Designing a nanobody against a DUF192 domain-containing protein

Target, a DUF192 domain-containing protein from Guyparkeria: MWLGGERFQVELATTPTSRQRGLMHRPPLADNQGMLFIYPDEAPRSFWMKNVSFAIDILYLDADWRLVQRHESVPPCRRDPCPGYPSDAAARYVLELSAGTASRLSLERGTQIDPPVPVDAPKKKAPD

Starting nanobody: EVQLVESGGGLVQPGGSLRLSCAASGYTSSINGMGWYRQAPGKGREFVAAISRSGGTNYADSVKGRFTISRDNSKNTVYLQMNSLRAEDTAVYYCAAQVGGNGGPVYWGQGTQVTVSS

Folding the sequences together gives this model.
Amino acid sequence: MWLGGERFQVELATTPTSRQRGLMHRPPLADNQGMLFIYPDEAPRSFWMKNVSFAIDILYLDADWRLVQRHESVPPCRRDPCPGYPSDAAARYVLELSAGTASRLSLERGTQIDPPVPVDAPKKKAPD
Amino acid sequence: EVQLVESGGGLVQPGGSLRLSCAASGYTSSINGMGWYRQAPGKGREFVAAISRSGGTNYADSVKGRFTISRDNSKNTVYLQMNSLRAEDTAVYYCAAQVGGNGGPVYWGQGTQVTVSS
Repeated sequence: MWLGGERFQVELATTPTSRQRGLMHRPPLADNQGMLFIYPDEAPRSFWMKNVSFAIDILYLDADWRLVQRHESVPPCRRDPCPGYPSDAAARYVLELSAGTASRLSLERGTQIDPPVPVDAPKKKAPD
Repeated sequence: EVQLVESGGGLVQPGGSLRLSCAASGYTSSINGMGWYRQAPGKGREFVAAISRSGGTNYADSVKGRFTISRDNSKNTVYLQMNSLRAEDTAVYYCAAQVGGNGGPVYWGQGTQVTVSS
């Protein structure tokens, strides 16, 4: 997908299981990598850093792909139990990027994101 | 599915104390941890305290030394003892149950109002 004029390779988390796992037990993201979480509904979300060993940016997007909340440079959880990072607003998509990416690309609340493909309910899909 | 019911909120003077309760029901065996968040008018919901299945605890810096999260003999009820309350602690307090990993889900209660004013 394209963010701030740069191409990113994002892994899709489209099932309940893949969304729950997320970036858990993964090596650090490269600067051009991320994970896109796709939900069947638009609802308040809360992500946490349990078993995520590197800092990330967490971006919450509404059904229109507009950035509604962000948490920048969220640190690894050093102590169980881990705190959550709520969206506050309803979100249908969540984008996890390497820490500092949102500031570098000026991805702020209200920014319109170009979707990687037309999306509907979460399910496996082929690119166009 | 998990349901959460909070209780114990109210009006209290600065320096006072309150104890919040949160009872969980449903698929409670899937809960990895429970905690409290709060939301003041016009602000985002912020983390307050959490307790894991193993009994470990974590607190926001703003409440350390004043608030204590605990669990009774049942793993399905958690408490937040709030001491030395300040006006800035005024918020709706939400119980949360973390079920999954990085991407949730998280279940929320309906919230209980805590007001600290003289």

The target site is mostly loop, including Asp41, the stretch from Ala43 to Trp48 and much of Arg79 to Asp88. Helical Arg19 and Gln20 and strand residues Phe37 and Tyr39 also contribute. All structures and binding effects here are computed, and none has been tested experimentally. Numbering is sequential along each chain, not an antibody scheme. Every change is made in the binder, on the best design so far, called the incumbent.

Trial 1. The change p.Gly56Arg lies in CDR2. The starting nanobody has no reliable placement on the target, so Gly56 has no assignable partners. In the model, does the change tighten or loosen the complex? Prediction: it tightens it, and the variant becomes the incumbent. Arg56 lies against target Arg79 and hydrogen-bonds to the backbone of target Asp80. These contacts may anchor CDR2 despite the neighbouring positive charges.

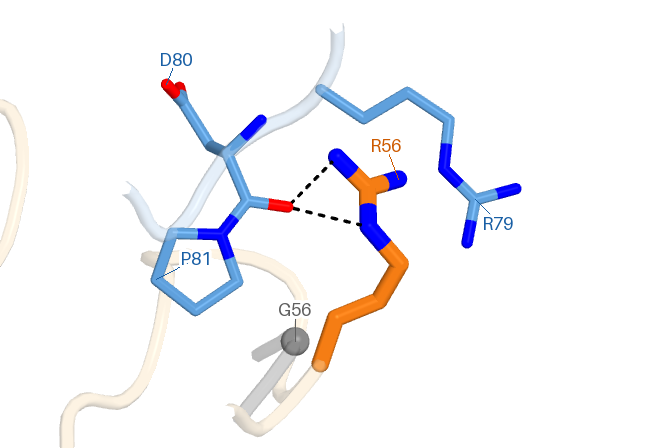
The change p.Gly56Arg beside target Arg79, Asp80 and Pro81, with the old side chain gray, the new one orange and target residues blue. The close-ups each come from a single predicted structure, whose polar contacts are dashed; the discussion ignores those that don't recur across predictions.

Trial 2. In p.Ser52Ala/p.Arg56Met/p.Gly100Ala, Ser52 rests on target Asp80 and Pro81, Arg56 holds target Arg79 and Asp80, and CDR3 Gly100 grazes target Gln20, Trp48 and Lys50. What do these changes do to binding? Prediction: they greatly impair it, leaving no dependable pose. Methionine cannot make arginine's side-chain hydrogen bond, a plausible cause, though either alanine may contribute.

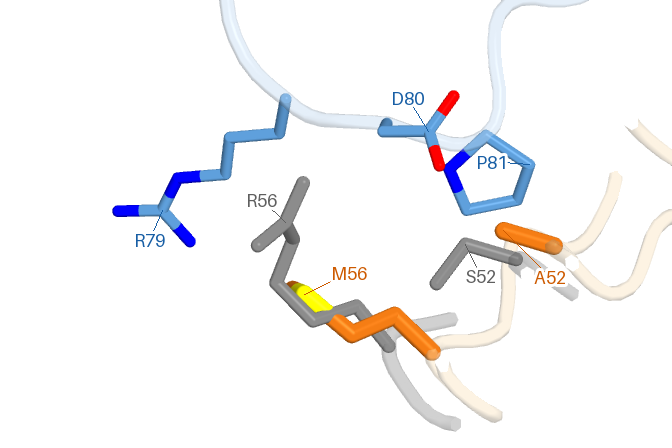
The changes p.Arg56Met/p.Ser52Ala near target Arg79, Asp80 and Pro81.

Trial 3. The changes p.Gly100Glu/p.Asn102Asp/p.Gly104Leu all fall in CDR3. Both glycines touch the target lightly, while Asn102 hydrogen-bonds to target Gln20, Leu23, Trp48 and Glu96. True or false: variant and incumbent bind about equally in the model? Prediction: false; the variant binds far worse and cannot be placed reliably. Aspartate might repel target Glu96, and replacing glycines may restrict the loop.

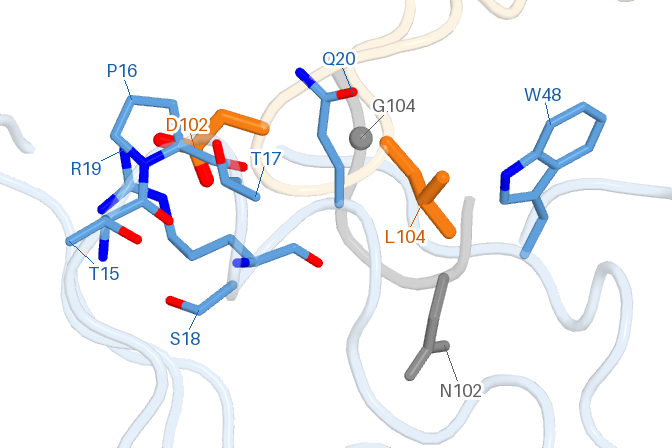
The changes p.Asn102Asp/p.Gly104Leu, overlaid on the earlier pose near target Arg19, Gln20 and Trp48.

Trial 4. In p.Ser52Gly/p.Gly100Gln/p.Gly101Phe, Ser52 meets target Asp80 and Pro81, Gly100 makes only glancing contacts, and the Gly101 backbone hydrogen-bonds to target Gln20 and Trp48. Is this a gain-of-binding variant? Prediction: no, it loses much binding, and its pose is uncertain. Larger side chains may prevent the close approach of the CDR3 backbone.

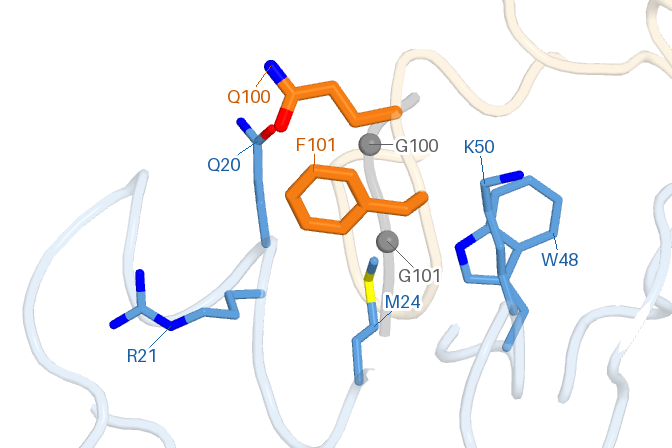
The changes p.Gly101Phe/p.Gly100Gln, overlaid on the earlier pose near target Gln20, Trp48 and Lys50.

Trial 5. The changes p.Ser52Tyr/p.Asn102Phe/p.Gly103Tyr introduce aromatic rings. Ser52 touches target Asp80 and Pro81, Asn102 makes its hydrogen bonds, and the Gly103 backbone bonds to target Arg19 and Tyr39. What verdict would you give? Prediction: strongly unfavourable; binding falls and no clear pose emerges. The rings may crowd places that suit smaller residues.

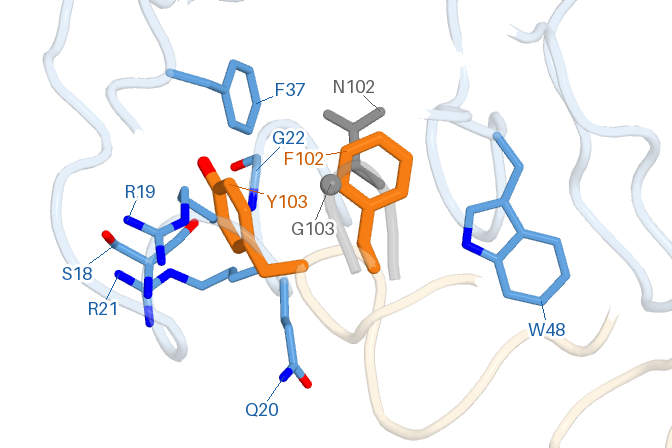
The changes p.Asn102Phe/p.Gly103Tyr, overlaid on the earlier pose near target Arg19, Gln20, Phe37 and Trp48.

Trial 6. The changes p.Ser52Ile/p.Asn102Val/p.Pro105Leu replace the same serine and asparagine, plus a CDR3 proline resting on target Gln20. Keep, cut or indifferent? Prediction: cut; binding worsens sharply and the placement becomes unreliable. Valine gives up asparagine's side-chain hydrogen bonds, perhaps without compensating packing, but the three effects cannot be separated.

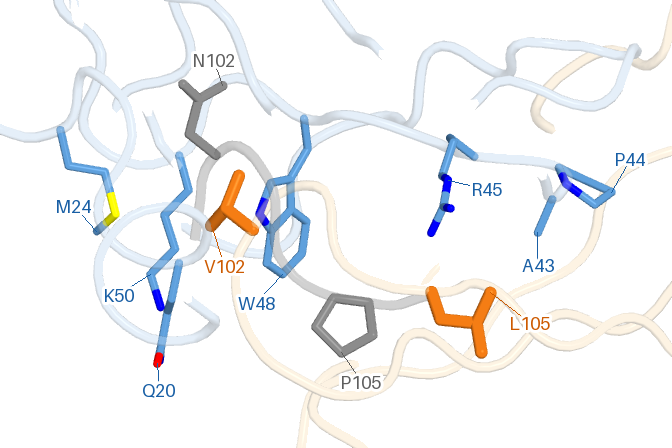
The changes p.Asn102Val/p.Pro105Leu near target Gln20, Pro44 and Trp48.

Trial 7. The change p.Asn102Phe now comes alone. Besides its hydrogen bonds, Asn102 lies against target Gly22 and Val52. Does the modelled complex tighten or loosen? Prediction: it loosens greatly, with no trustworthy pose. This change alone is therefore enough to disrupt the model, probably because a rigid ring fits too poorly to repay the lost polar contacts.

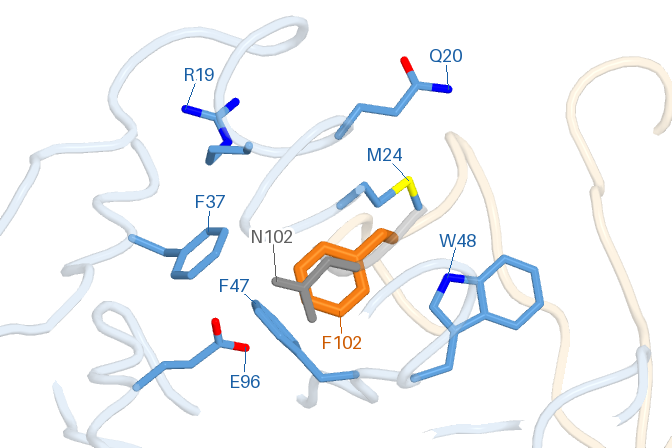
The change p.Asn102Phe near target Gln20, Phe37, Phe47, Trp48 and Glu96.

Trial 8. In p.Arg56Gly/p.Gln98Phe/p.Asn102Tyr, Arg56 contacts target Arg79 and Asp80, and Asn102 keeps its network. Gln98, in CDR3, bonds to the backbone of target Ser46 and leans on target Trp48. What happens to binding? Prediction: it is severely impaired, and the pose is undefined. The variant undoes trial 1, removes a hydrogen bond at 98 and again puts a ring at 102, any of which might suffice.

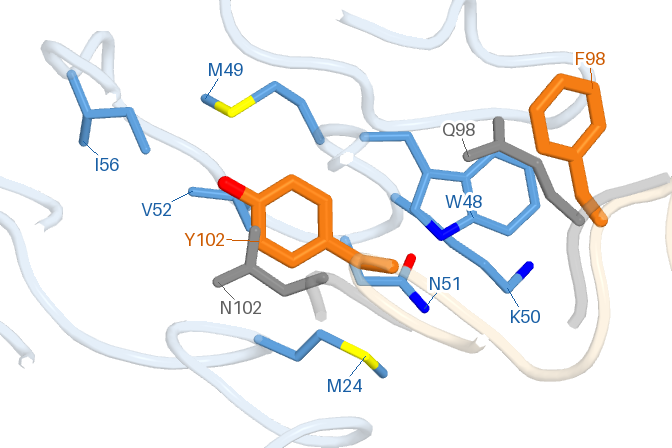
The changes p.Asn102Tyr/p.Gln98Phe, overlaid on the earlier pose near target Trp48, Lys50 and Val52.

Trial 9. The changes p.Asn32Leu/p.Thr57Val/p.Gly100Asp span all three CDRs. Asn32 rests on target Trp48, Thr57 brushes target Pro81, and Gly100 skims target Gln20, Trp48 and Lys50. True or false: modelled binding stays about the same? Prediction: false; it is much worse, without a settled pose. Such modest contacts do not explain the loss. Gly100 may matter for loop shape, although it is never changed alone.

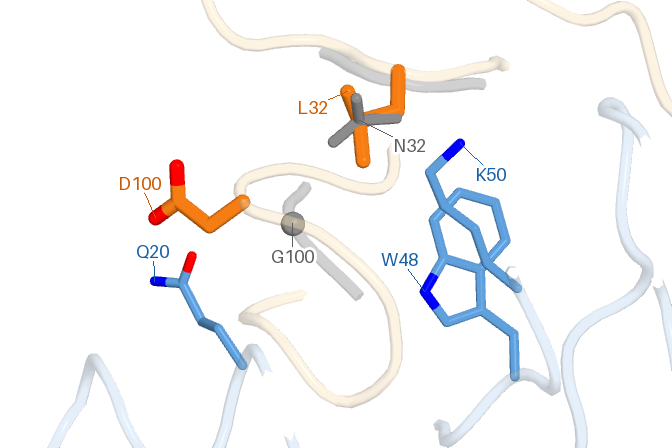
The changes p.Asn32Leu/p.Gly100Asp, overlaid on the earlier pose near target Gln20, Trp48 and Lys50.

Trial 10. In p.Ser52Asp/p.Asn102Leu/p.Pro105Arg, Ser52 sits on target Asp80 and Pro81, Asn102 bonds to target Gln20, Leu23, Trp48 and Glu96, and Pro105 touches target Gln20. Should this count as a gain-of-binding variant? Prediction: yes, the gain is large, and it becomes the incumbent. The pose shifts. Leu102 packs against target Phe37, Phe47 and Trp48 while its backbone bonds to target Gln20 and Tyr39. Asp52 rests on target Pro81, and Arg105 on target Ala43. Binder Arg56 exchanges its like-charge encounter for a salt bridge with target Asp80, and binder Arg45 reaches target Asp88. Binder Asn32 loses its contact with target Trp48, and Gly101 its backbone pairing with target Gln20. Leucine's shape may suit the aromatic cluster better than valine or a ring, but no single change can be credited.

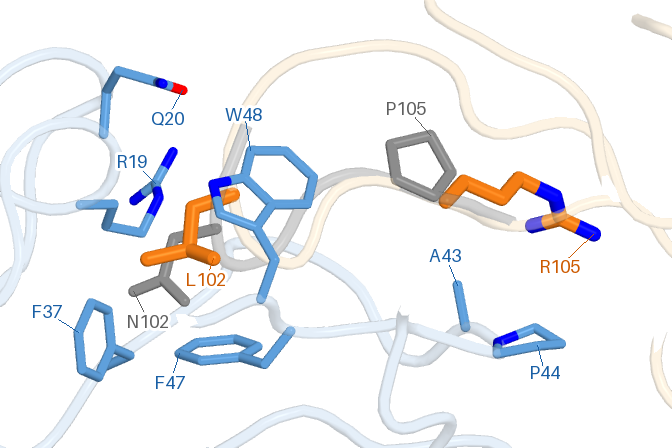
The changes p.Asn102Leu/p.Pro105Arg near target Phe37, Ala43, Phe47 and Trp48, with the previous binder overlaid on the variant's pose.

Trial 11. In p.Asn58His/p.Gly104Ala/p.Val106Ala, CDR2 Asn58 bonds to the backbone of target Arg79 and Pro81. Gly104 grazes target Pro44 to Ser46, while Val106 pairs its backbone with target Pro44 and packs against target Arg45 and Ser46. What is your verdict? Prediction: very unfavourable; binding drops and the pose is no longer credible. Histidine may miss asparagine's bonding geometry, and alanine offers less packing surface than valine.

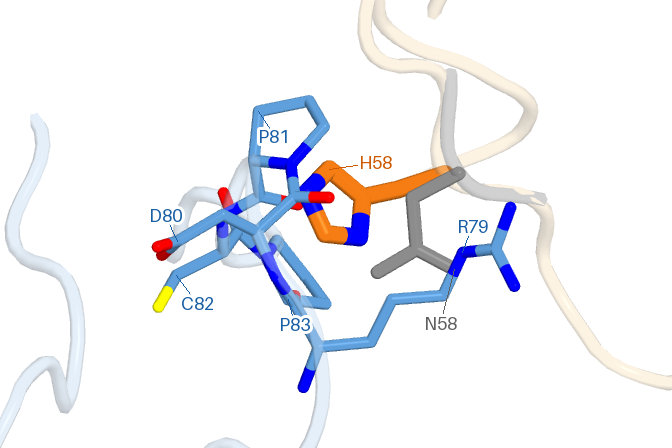
The change p.Asn58His, overlaid on the earlier pose near target Arg79 to Pro83.

Trial 12. The change p.Ile51Leu affects a CDR2 residue that only brushes target Pro81. Would you keep it, cut it or be indifferent? Prediction: indifferent; binding is about flat, and the incumbent stays. Leucine makes the same faint contact, suggesting that the target scarcely distinguishes these isomers here.

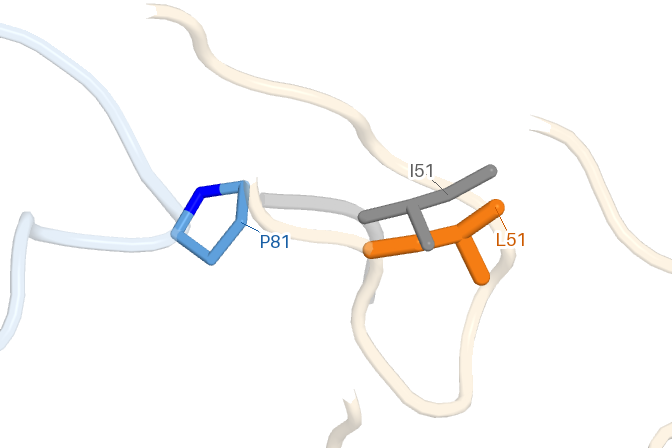
The change p.Ile51Leu beside target Pro81.

Trial 13. In p.Asn58Tyr/p.Leu102Met/p.Gly104Leu, Asn58 holds target Arg79 and Pro81, Leu102 sits among target Phe37, Phe47 and Trp48, and Gly104 skims target Pro44 to Ser46. Is the modelled complex tighter or looser? Prediction: much looser, with no reliable placement. Methionine preserves hydrophobicity but not leucine's shape, and added bulk at 58 or 104 could equally be responsible.

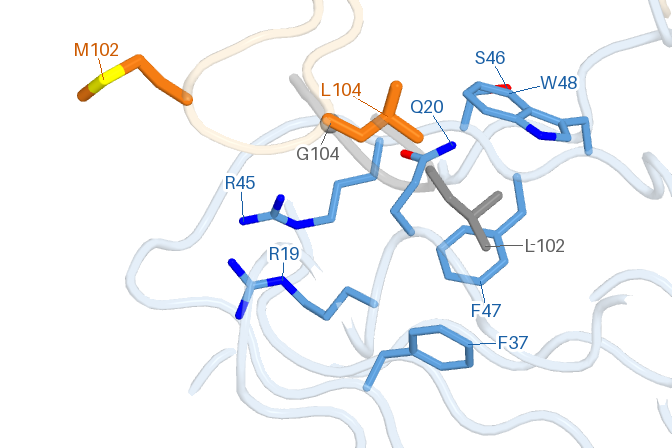
The changes p.Leu102Met/p.Gly104Leu, overlaid on the earlier pose near target Phe37, Ser46, Phe47 and Trp48.

Trial 14. In p.Gly33Arg/p.Ile51Leu/p.Val99Thr, neither CDR1 Gly33 nor CDR3 Val99 contacts the target consistently, and Ile51 grazes target Pro81. How does binding respond? Prediction: it is enhanced, and this variant becomes the incumbent. Arg33 packs against target Trp48 and hydrogen-bonds to the backbone of target Cys82. Leu51 still grazes the proline, and Thr99 finds no lasting partner. Arg33, bridging two target loops, is the likeliest contributor, since p.Ile51Leu alone is neutral, but an indirect effect of Thr99 remains possible.

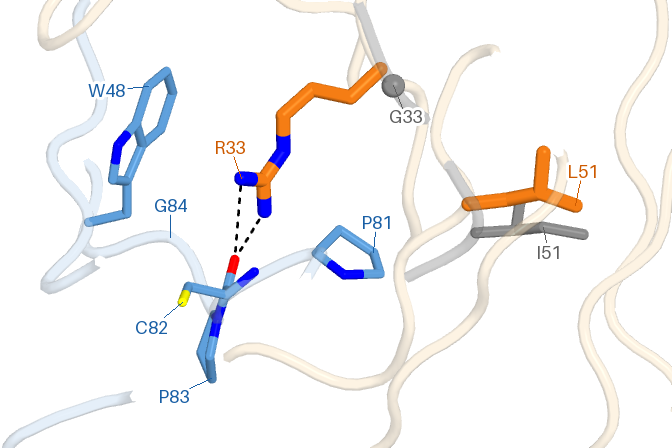
The changes p.Gly33Arg/p.Ile51Leu near target Trp48, Pro81 and Cys82.

Trial 15. In p.Asn58Ser/p.Gly103Lys/p.Arg105Lys, Asn58 bonds to target Arg79 and Pro81, the Gly103 backbone bonds to target Arg45 and Ser46, and Arg105 rests on target Ala43. True or false: variant and incumbent are computed to bind about equally? Prediction: false; the variant binds far worse and has no well-defined pose. Serine may be too short to replace asparagine, and lysine at 103 may obstruct the backbone pairing.

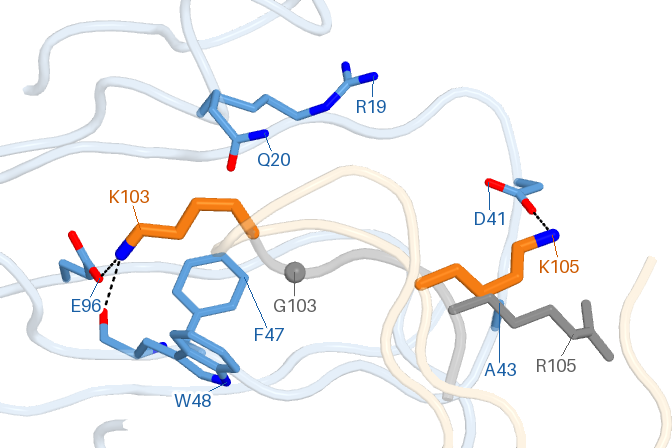
The changes p.Gly103Lys/p.Arg105Lys near target Gln20, Ala43, Phe47 and Trp48.

The best design is the trial 14 variant, carrying p.Gly33Arg/p.Ile51Leu/p.Ser52Asp/p.Gly56Arg/p.Val99Thr/p.Asn102Leu/p.Pro105Arg. It has a confidently modelled interface and is predicted to bind far better than the starting nanobody.

Final nanobody: EVQLVESGGGLVQPGGSLRLSCAASGYTSSINRMGWYRQAPGKGREFVAALDRSGRTNYADSVKGRFTISRDNSKNTVYLQMNSLRAEDTAVYYCAAQTGGLGGRVYWGQGTQVTVSS

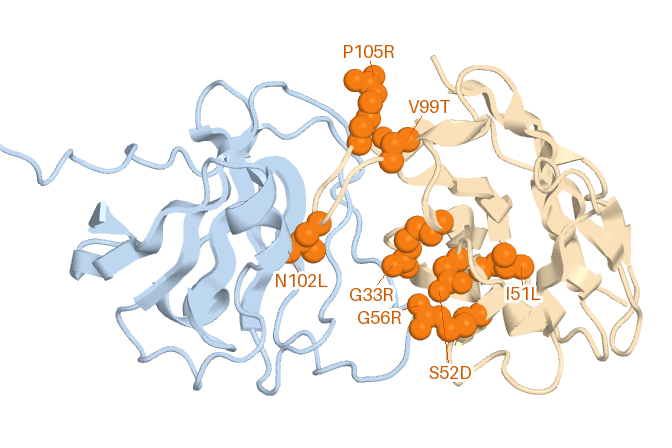
The final complex, with the target pale blue, the binder pale orange and side chains that differ from the start as orange spheres.

The predictions favour a binder that engages both the target's aromatic cluster and its proline-rich loop. In CDR3, they favour leucine at 102 against target Phe37, Phe47 and Trp48, with Gln98, Gly103 and Val106 hydrogen-bonding along the target's Pro44 to Ser46 stretch and Arg105 resting on target Ala43. In CDR2, they favour arginine at 56 to pair with target Asp80, asparagine at 58 to bond to the neighbouring target backbone, and small residues, Ala50 and Asp52, against target Pro81. A long hydrogen-bond donor, arginine at 33, links target Trp48 and Cys82.

The framework also takes part. Binder Tyr37, Phe47 and Trp108 cover target Pro83, Gly84 and Pro86, and binder Arg45 forms a salt bridge with target Asp88.

The predictions argue against an aromatic ring at binder position 102, where phenylalanine is tested alone. They also discourage replacing Arg56, Asn58 or the glycines at 100, 101, 103 and 104, though that evidence comes from combined changes and is less certain for any one position.